The target was the biotin carboxyl carrier protein of acetyl-CoA carboxylase from Erysipelothrix.

Target sequence: MNIDDIKQLIDILETSGLESLTYKNQDFEIALQKPVTNTFIPSPSAPAVIAPVNPEPTSATNAMTSPLVGVYYSKPSPDAPEFVKVGQTVKVGDILCIIEAMKVMNEIKATQAGVVKEIYVSEGATVDFDQPLFVIE

Starting minibinder sequence: SPHSSAAAAAAEERRRRRLLRLMARIAMMFAYLMAEYSGEPENYEAQMLREGDVIRVYLYRRDKNGNLVPKYRIEIRLLPPPQ

This is the structural model for those sequences.
């Protein structure tokens, strides 16, 4: 599926009067849906990254990965200190960084306690889904 | 089955992770392009969630009062291997 296919599907959805559109191939199924009312909103202003719970990092190396595609920020604001530095001890639930997607700031929280051994990304870098961010040991 | 059972499980897990990454990229491309289609992309915000083999993106428009108005949900579900 390329960008032209995506544009075509969006155009079909927007010009057809449909409330929903489904596309399926061998690997995945895509559903596009307009709201019927105000019925399917998680609250973005309490931006837990609701990546389906990090019930565990998928990495066997204790690397924490990004739950979404976005831009990496190490600080809560330009004037603030970094959330964490290499060598810092963290606890479960401590905020490690923010990943911004389309103006929504998603806080990434530690899934385990330990010492931050490494930070793989630079301030302002784009990160992909499941991209390694931190090693905590 | 010795090497085949463990290797098959590892190969399927690599396939799942690769496809989930692709699905997340596609979902965000939809979100960006839907916002652009609106003519006011600067007023759109998105939240991405993963629940197992499903990627969901909720796309909102922020109104002048600062309230988020839901506009789209993009859901991409990973299918089992073709067989």
């Amino acid at each position: 599926m390329n960008i032209d296919d995506i544009k075509q599907l969006i155009d079909i959805l927007e010009t057809s009067g449909l409330e929903s559109l489904t596309y399926k191939n061998q690997d995945f199924e895509i559903a596009l849906q307009k709201p019927v009312t105000n019925t399917f909103i998680p609250s973005p202003s309490a931006p837990a990254v609701i990546a389906p719970v990090n019930p565990e990092p998928t990495s066997a190396t204790n690397a924490m990965t990004s739950p979404l595609v976005g831009v990496y920020y190490s600080k809560p604001s330009p004037d603030a200190p970094e959330f964490v530095k290499v060598g810092q001890t963290v606890k479960v639930g401590d905020i490690l960084c923010i990943i911004e997607a389309m103006k929504v700031m998603n806080e990434i929280k530690a899934t385990q306690a330990g010492v931050v051994k490494e930070i793989y990304v630079s301030e302002g870098a784009t990160v992909d889904f499941d991209q390694p961010l931190f090693v905590i040991e | 089955s010795p090497h085949s059972s463990a290797a098959a499980a590892a190969a399927e897990e690599r396939r799942r992770r690769r496809l989930l990454r692709l699905m997340a990229r596609i979902a965000m491309m939809f979100a960006y392009l839907m916002a652009e289609y609106s003519g006011e992309p600067e007023n759109y915000e998105a939240q991405m969630l993963r629940e197992g083999d499903v990627i969901r993106v909720y796309l909102y428009r922020r109104d002048k009062n600062g309230n988020l108005v839901p506009k789209y949900r993009i859901e991409i579900r990973l299918l089992p291997p073709p067989q």

All structures and changes in binding described here came from a computational model's assessment of predicted interfaces, and none was measured.

The first mutant combined p.Tyr44Trp, p.Met48Phe and p.Tyr72Leu, and was predicted to be beneficial, so it replaced the starting design as the template. On binder strand 3, Tyr72 had lain against target Leu13, Glu14 and Lys34, hydrogen bonding to Glu14. Leucine gave up Glu14 but added target Leu32 and Gln33, perhaps suiting the aliphatic side of this patch. On strand 1, Phe48 kept methionine's contact with target Leu68, while Trp44 only grazed target Met102. No single edit could be credited.

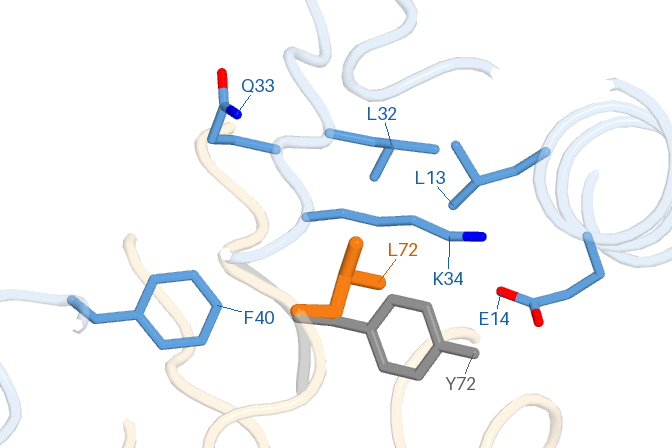
The p.Tyr72Leu edit beside target Leu13, Glu14, Leu32 and Lys34, with the old side chain gray, the new one orange and target residues blue. Each close-up shows one of several predicted models, with close polar atoms joined by dashes; the text counts only contacts that most of the models share.

Next came p.Ser4Phe, which was predicted to be neutral. Neither side chain made a lasting contact with the target from this loop at the binder's N terminus, so the ring presumably had nothing to bury itself against. The template kept its serine.

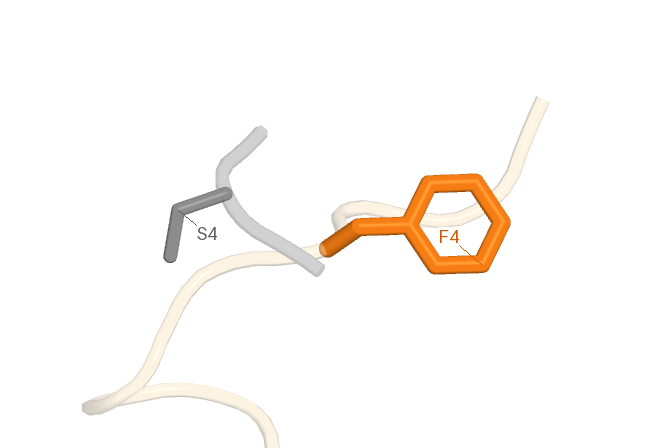
The p.Ser4Phe edit, with no target residue near enough to draw.

Together, p.Ala24Arg, p.Tyr60Glu and p.Pro70Ser were predicted to be strongly deleterious. Ala24, on the binder's helix, had touched target Phe129, and Pro70 on strand 3 had rested against target Pro35, Thr39 and Phe40. Tyr60 on strand 2 had no regular partner. Making two small apolar contacts polar may have been costly, but the mutant could not be placed reliably, leaving its contacts unknown.

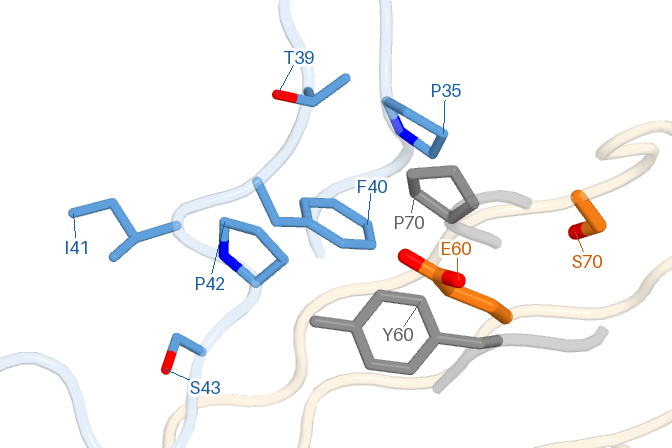
The p.Pro70Ser and p.Tyr60Glu edits overlaid on the template's pose, near target Pro35, Thr39, Phe40 and Ile41.

For p.Phe30Tyr, p.Glu45Asp and p.Phe48His, the prediction was strongly deleterious. Binder Phe30 had sat among target Ile6, Leu9, Ile10, Ile30 and Leu32, while binder Glu45 and Phe48 had met target Val104 and Leu68, respectively. The binder shifted, and none of the replacements held a contact. A hydroxyl or imidazole is expensive to bury without a hydrogen-bond partner, which may explain the retreat from these greasy surfaces.

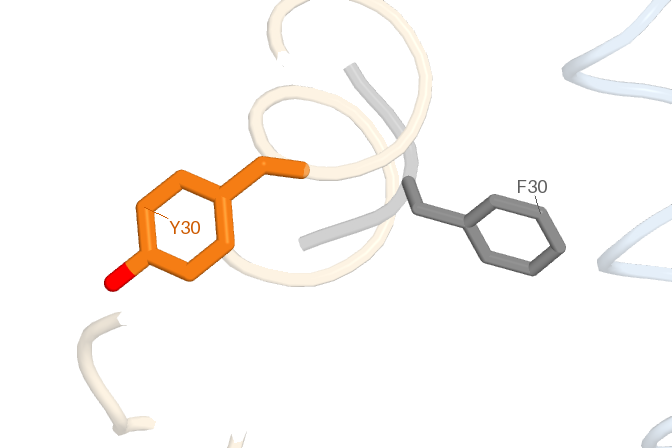
The p.Phe30Tyr edit, with the template overlaid on the mutant's pose and no target residue within drawing range.

A mutant carrying p.Ala35Val, p.Ala46Gly and p.Ile74Phe was predicted to be severely deleterious. In the template, Ala46 had leaned on target Met102, which Ala35 only brushed, and Ile74 had contacted target Leu32. No dependable arrangement emerged for the mutant. Glycine might have loosened strand 1, or the ring might have crowded strand 3, but both ideas remained conjecture.

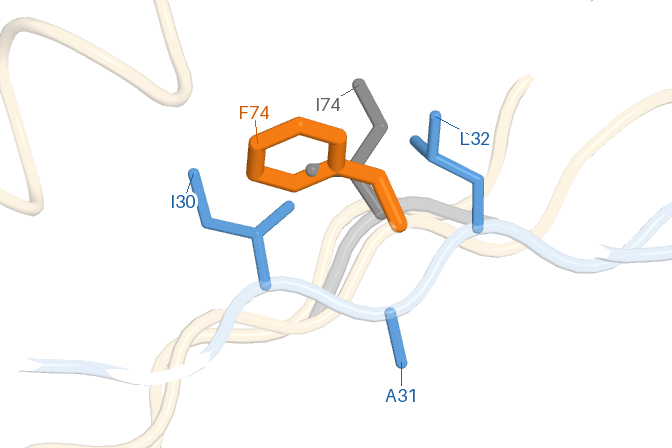
The p.Ile74Phe edit with target Ile30, Ala31 and Leu32.

The helix edits p.Met29Leu, p.Leu33Val and p.Tyr37Arg were predicted to be beneficial, and all entered the template. Binder Leu29 kept target Ile6 and added Met102, while binder Val33 added target Ile3 and Ile10 to the existing Ile6 and Lys7. Arg37 retained tyrosine's contact with target Ile10 but traded packing against Glu14 for a salt bridge to Asp11. Its aliphatic stem and charged tip seemed suited to this boundary between apolar and acidic surface, although the edits were not tested separately.

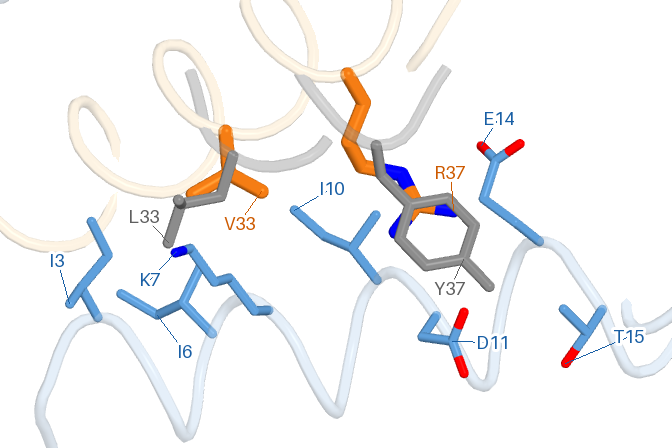
The p.Leu33Val and p.Tyr37Arg edits facing target Ile3, Ile6, Lys7, Ile10, Asp11 and Glu14.

Introducing p.Arg16Ile, p.Ala35Ser and p.Pro70Ser was predicted to be highly deleterious. Of these binder positions, only Pro70 had consistently engaged the target, at Pro35, Asn38 and Phe40, and the mutant's placement was too uncertain to read. Serine at 70 had now featured in two such results, casting suspicion on the loss of the proline ring without isolating it.

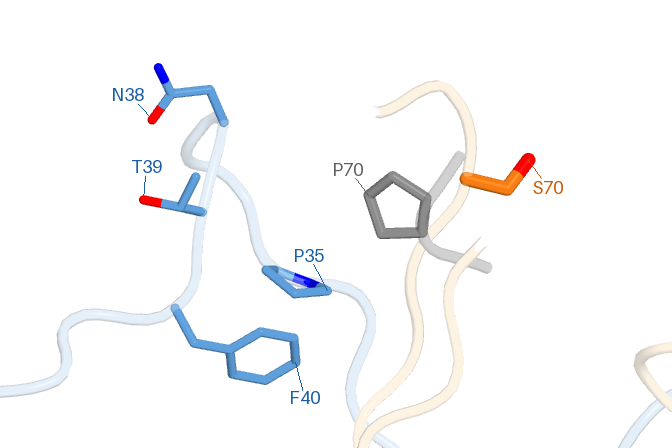
The p.Pro70Ser edit beside target Pro35, Asn38, Thr39 and Phe40.

On its own, p.Ala24Glu was predicted to be deleterious. The alanine had touched target Phe129, whereas glutamate found no stable partner and the binder moved. Salt bridges from binder Arg17 to target Asp130 and from binder Arg21 to target Asp128 disappeared. A longer, charged side chain was probably unwelcome against this aromatic residue, and the flanking aspartates may also have repelled it.

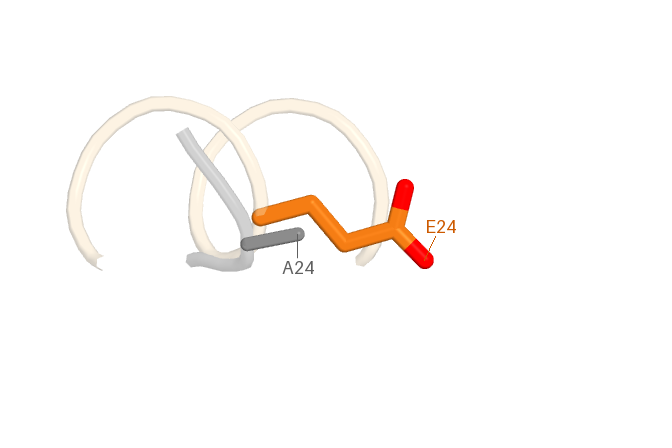
The p.Ala24Glu edit, with the template superposed on the mutant's pose and no target residue close enough to show.

The combination of p.Met28Ala, p.Leu59His and p.Leu72Gln was predicted to be strongly deleterious. From the binder's helix, Met28 had reached target Leu68, Ala101, Met102, Val104 and Asn106, but alanine scarcely reached Leu68. Binder Gln72 exchanged packing against target Leu32 for glancing contacts, and position 59 stayed at the fringe of target Phe40. Lost hydrophobic packing at 28 and 72 seemed the likeliest cause.

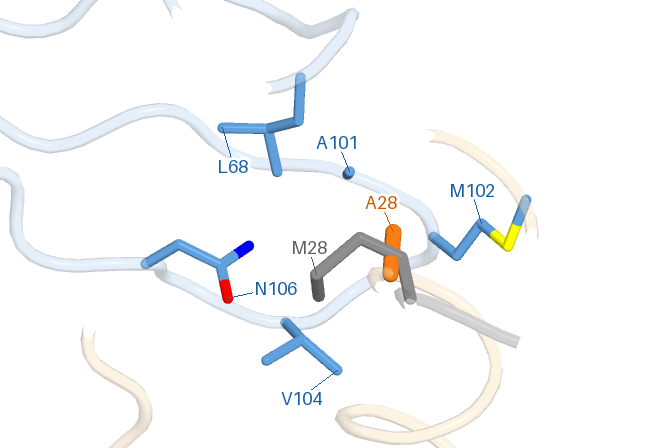
The p.Met28Ala edit among target Leu68, Ala101, Met102, Val104 and Asn106.

The single edit p.Ile74Met was predicted to be deleterious. Methionine kept target Leu32 and even added Ile30, but other contacts lapsed, including the backbone hydrogen bond between binder Ala46 and target Met105. The local contacts did not explain the result. Possibly the beta-branched isoleucine supported the strand better than a flexible chain did.

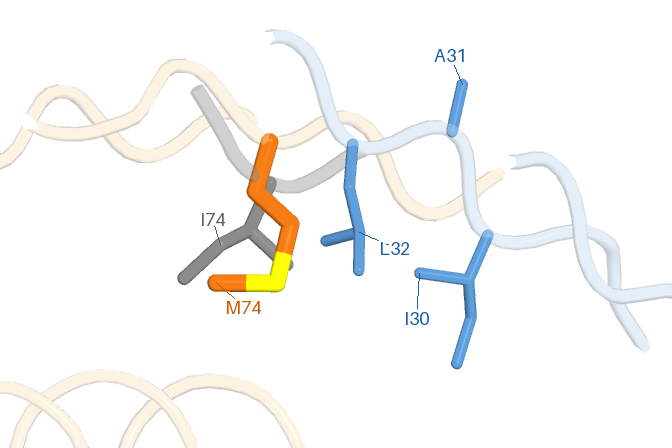
The p.Ile74Met edit against target Ile30, Ala31 and Leu32.

When p.Leu19Gln, p.Phe30Trp and p.Gln47Lys were combined, the mutant was predicted to be severely deleterious. Binder Leu19 had touched target Asp27, and binder Gln47 had lain against target Lys109. The new complex was too uncertain to yield contacts. Lysine may have been repelled by Lys109, and tryptophan may have strained the aliphatic pocket that held phenylalanine.

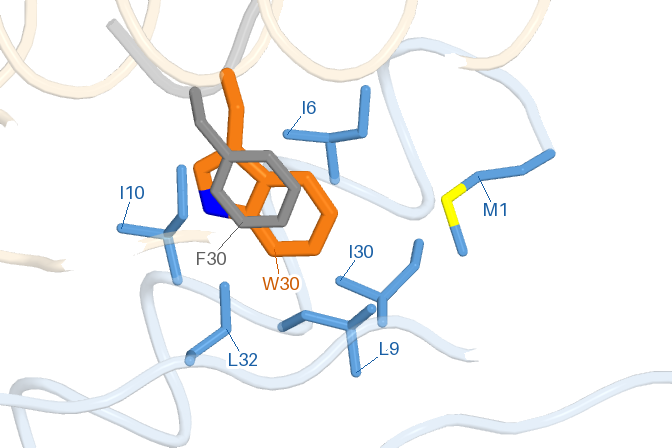
The p.Phe30Trp edit among target Ile6, Leu9, Ile10, Ile30 and Leu32.

The edits p.Glu13Leu, p.Arg37Val and p.Pro70Thr were predicted to be highly deleterious as a group. Binder Val37 lost the salt bridge to target Asp11 and only skimmed Ile10, while binder Thr70 kept none of proline's contacts with the target loop. Position 13 of the helix had no partner before or after. The binder settled differently, plausibly because two anchors had been removed at once.

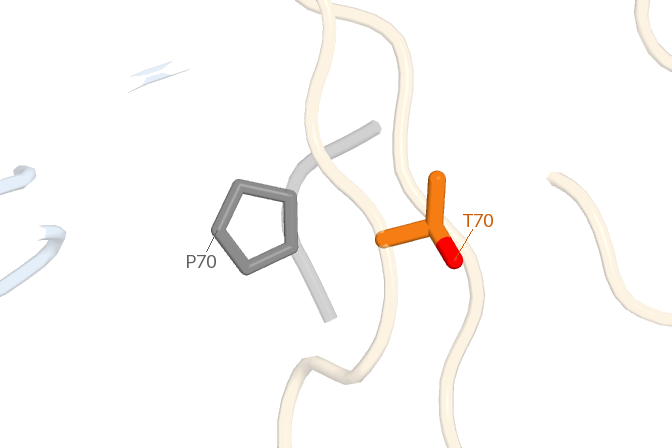
The p.Pro70Thr edit, with the template overlaid on the mutant's pose and no target residue near enough to include.

With p.Met28Glu, p.Ala46Ser and p.Lys71His, the predicted effect was deleterious. Binder Glu28 lost methionine's whole patch around target Leu68 and Met102, as might be expected of a charge on largely apolar surface. Binder Ser46 lost the backbone hydrogen bonds to target Met105 and Glu107. His71, replacing a strand 3 lysine that had hardly engaged, hydrogen bonded to target Glu14, apparently without making up the difference.

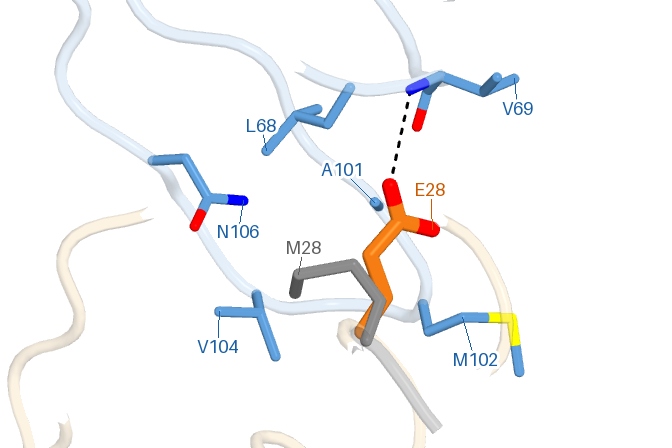
The p.Met28Glu edit with target Leu68, Val69, Ala101, Met102, Val104 and Asn106.

Another mutant, with p.Phe48Met, p.Glu51Arg and p.Glu75Leu, was predicted to be deleterious. Binder Phe48 had by now covered target Pro67, Leu68 and Asn106, and methionine kept only Leu68, suggesting that the broad apolar ring served this surface better. Binder Arg51 gained a contact with target Pro52 where glutamate had none. Leu75 preserved the hydrogen bond to target Ala31, which involved only backbone atoms.

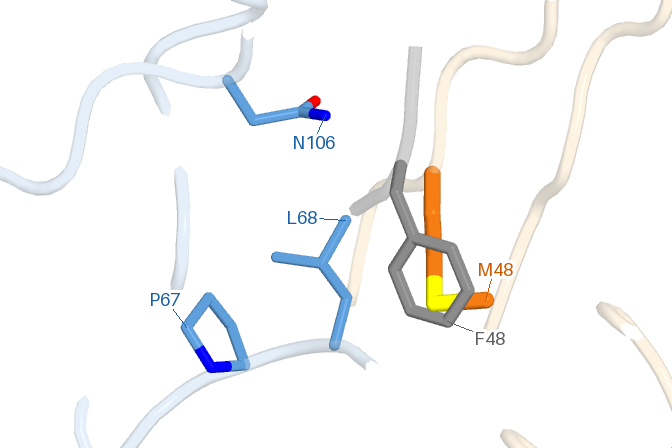
The p.Phe48Met edit beside target Pro67, Leu68 and Asn106.

In combination, p.Arg21Tyr, p.Ile26Val and p.Ile76Glu were predicted to be strongly deleterious. Binder Arg21 had paired with target Asp128 and lain against Phe129. Binder Ile26 and Ile76 had shared target Phe28, also touching Met1 and Ile30, respectively. The mutant gave no trustworthy complex, but it had removed a complementary charge, shortened one apolar side chain and made another acidic, any of which could have mattered.

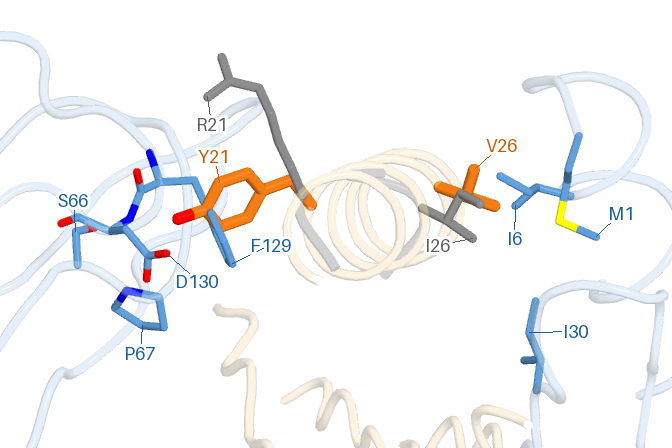
The p.Ile26Val and p.Arg21Tyr edits overlaid on the template's pose, near target Met1, Ile6, Ile30, Phe129 and Asp130.

A lone helix edit, p.Leu22Glu, was predicted to be beneficial and joined the template. Leucine had only brushed target Phe28, and glutamate likewise only brushed target Met1. Nearby, however, binder Arg17 gained packing against target Asp130, and binder Arg25 gained a hydrogen bond to the backbone of Met1. The effect was probably indirect, with glutamate perhaps steadying the arginine-rich helix.

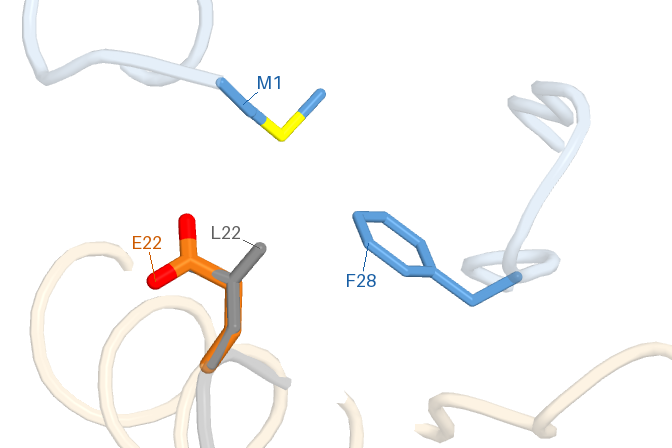
The p.Leu22Glu edit near target Met1 and Phe28.

Adding p.Ala24Ser, p.Phe48Tyr and p.Ile76Ser was predicted to be severely deleterious. Binder Ser24 lost the contact that alanine now made with target Leu68, and binder Ser76 gave up packing against target Phe28 and Ile30. Binder Tyr48 lost target Asn106 but kept Pro67 and Leu68, adding a hydrogen bond to the Pro67 backbone. That bond apparently could not repay the apolar packing lost to the serines.

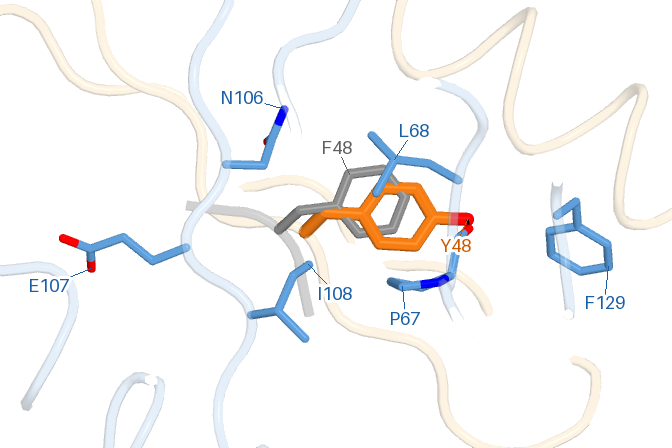
The p.Phe48Tyr edit beside target Pro67, Leu68, Asn106 and Phe129.

The mutant with p.Arg25Ser, p.Phe30Trp and p.Arg37Lys was predicted to be deleterious. Binder Ser25 lost the hydrogen bond to target Met1. Binder Trp30 stayed in the pocket but exchanged target Ile30 for Met1, perhaps sitting less deeply. Binder Lys37 kept target Ile10 and Asp11 and added a salt bridge to Glu14, so the other two edits seemed the likelier causes.

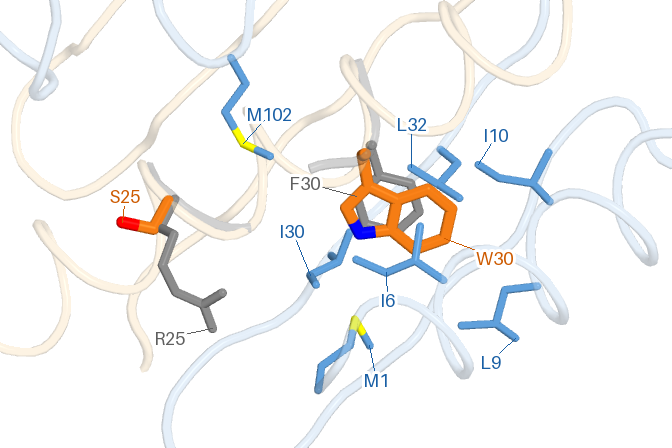
The p.Phe30Trp and p.Arg25Ser edits with target Met1, Ile6, Leu9, Ile10, Ile30 and Leu32.

The best design carried p.Leu22Glu, p.Met29Leu, p.Leu33Val, p.Tyr37Arg, p.Tyr44Trp, p.Met48Phe and p.Tyr72Leu. Relative to the start, this set was predicted to be strongly beneficial, and its interface was modelled with confidence.

Final minibinder sequence: SPHSSAAAAAAEERRRRRLLREMARIAMLFAYVMAERSGEPENWEAQFLREGDVIRVYLYRRDKNGNLVPKLRIEIRLLPPPQ

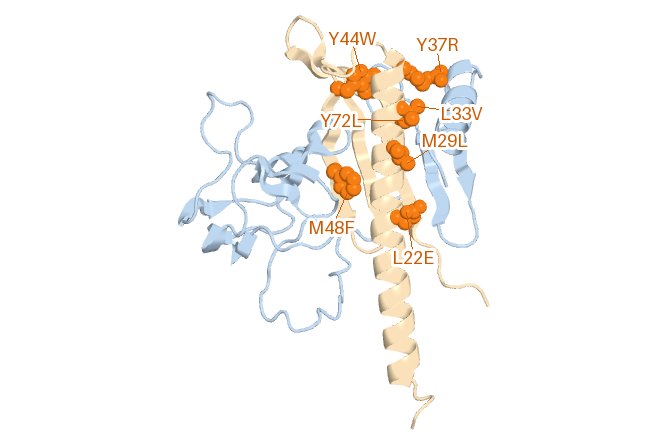
The whole final complex, with the target pale blue, the binder pale orange and the side chains that differ from the start shown as orange spheres.

Overall, the predictions favored a binder helix with an apolar face. Binder Phe30 filled the pocket formed by target Ile6, Leu9, Ile10, Ile30 and Leu32, with the binder's aliphatic Ile26, Leu29 and Val33 alongside. The long binder Met28 spanned target Leu68, Met102 and Val104, and a small alanine suited binder position 24. Positive side chains met the acidic rim, with binder Arg17, Arg21 and Arg37 pairing with target Asp130, Asp128 and Asp11, respectively, while glutamate was preferred to leucine at the marginal binder position 22.

The predictions also favored backbone pairing at two target edges, by binder strand 1 with target Met105 and Glu107 and by strand 3 with target Glu29, Ala31 and Gln33. Along these binder strands, the preferred residues were small Ala46, aromatic Phe48, Pro70 against the target loop, and aliphatic Leu72, Ile74 and Ile76. The changes to avoid were polar or charged groups at the apolar contacts, a larger ring at binder position 30, a short side chain at 28, and methionine or phenylalanine at 74. Only the preferences at 22, 24 and 74 had support from single edits, and the rest were inferred from combined edits and modelled contacts.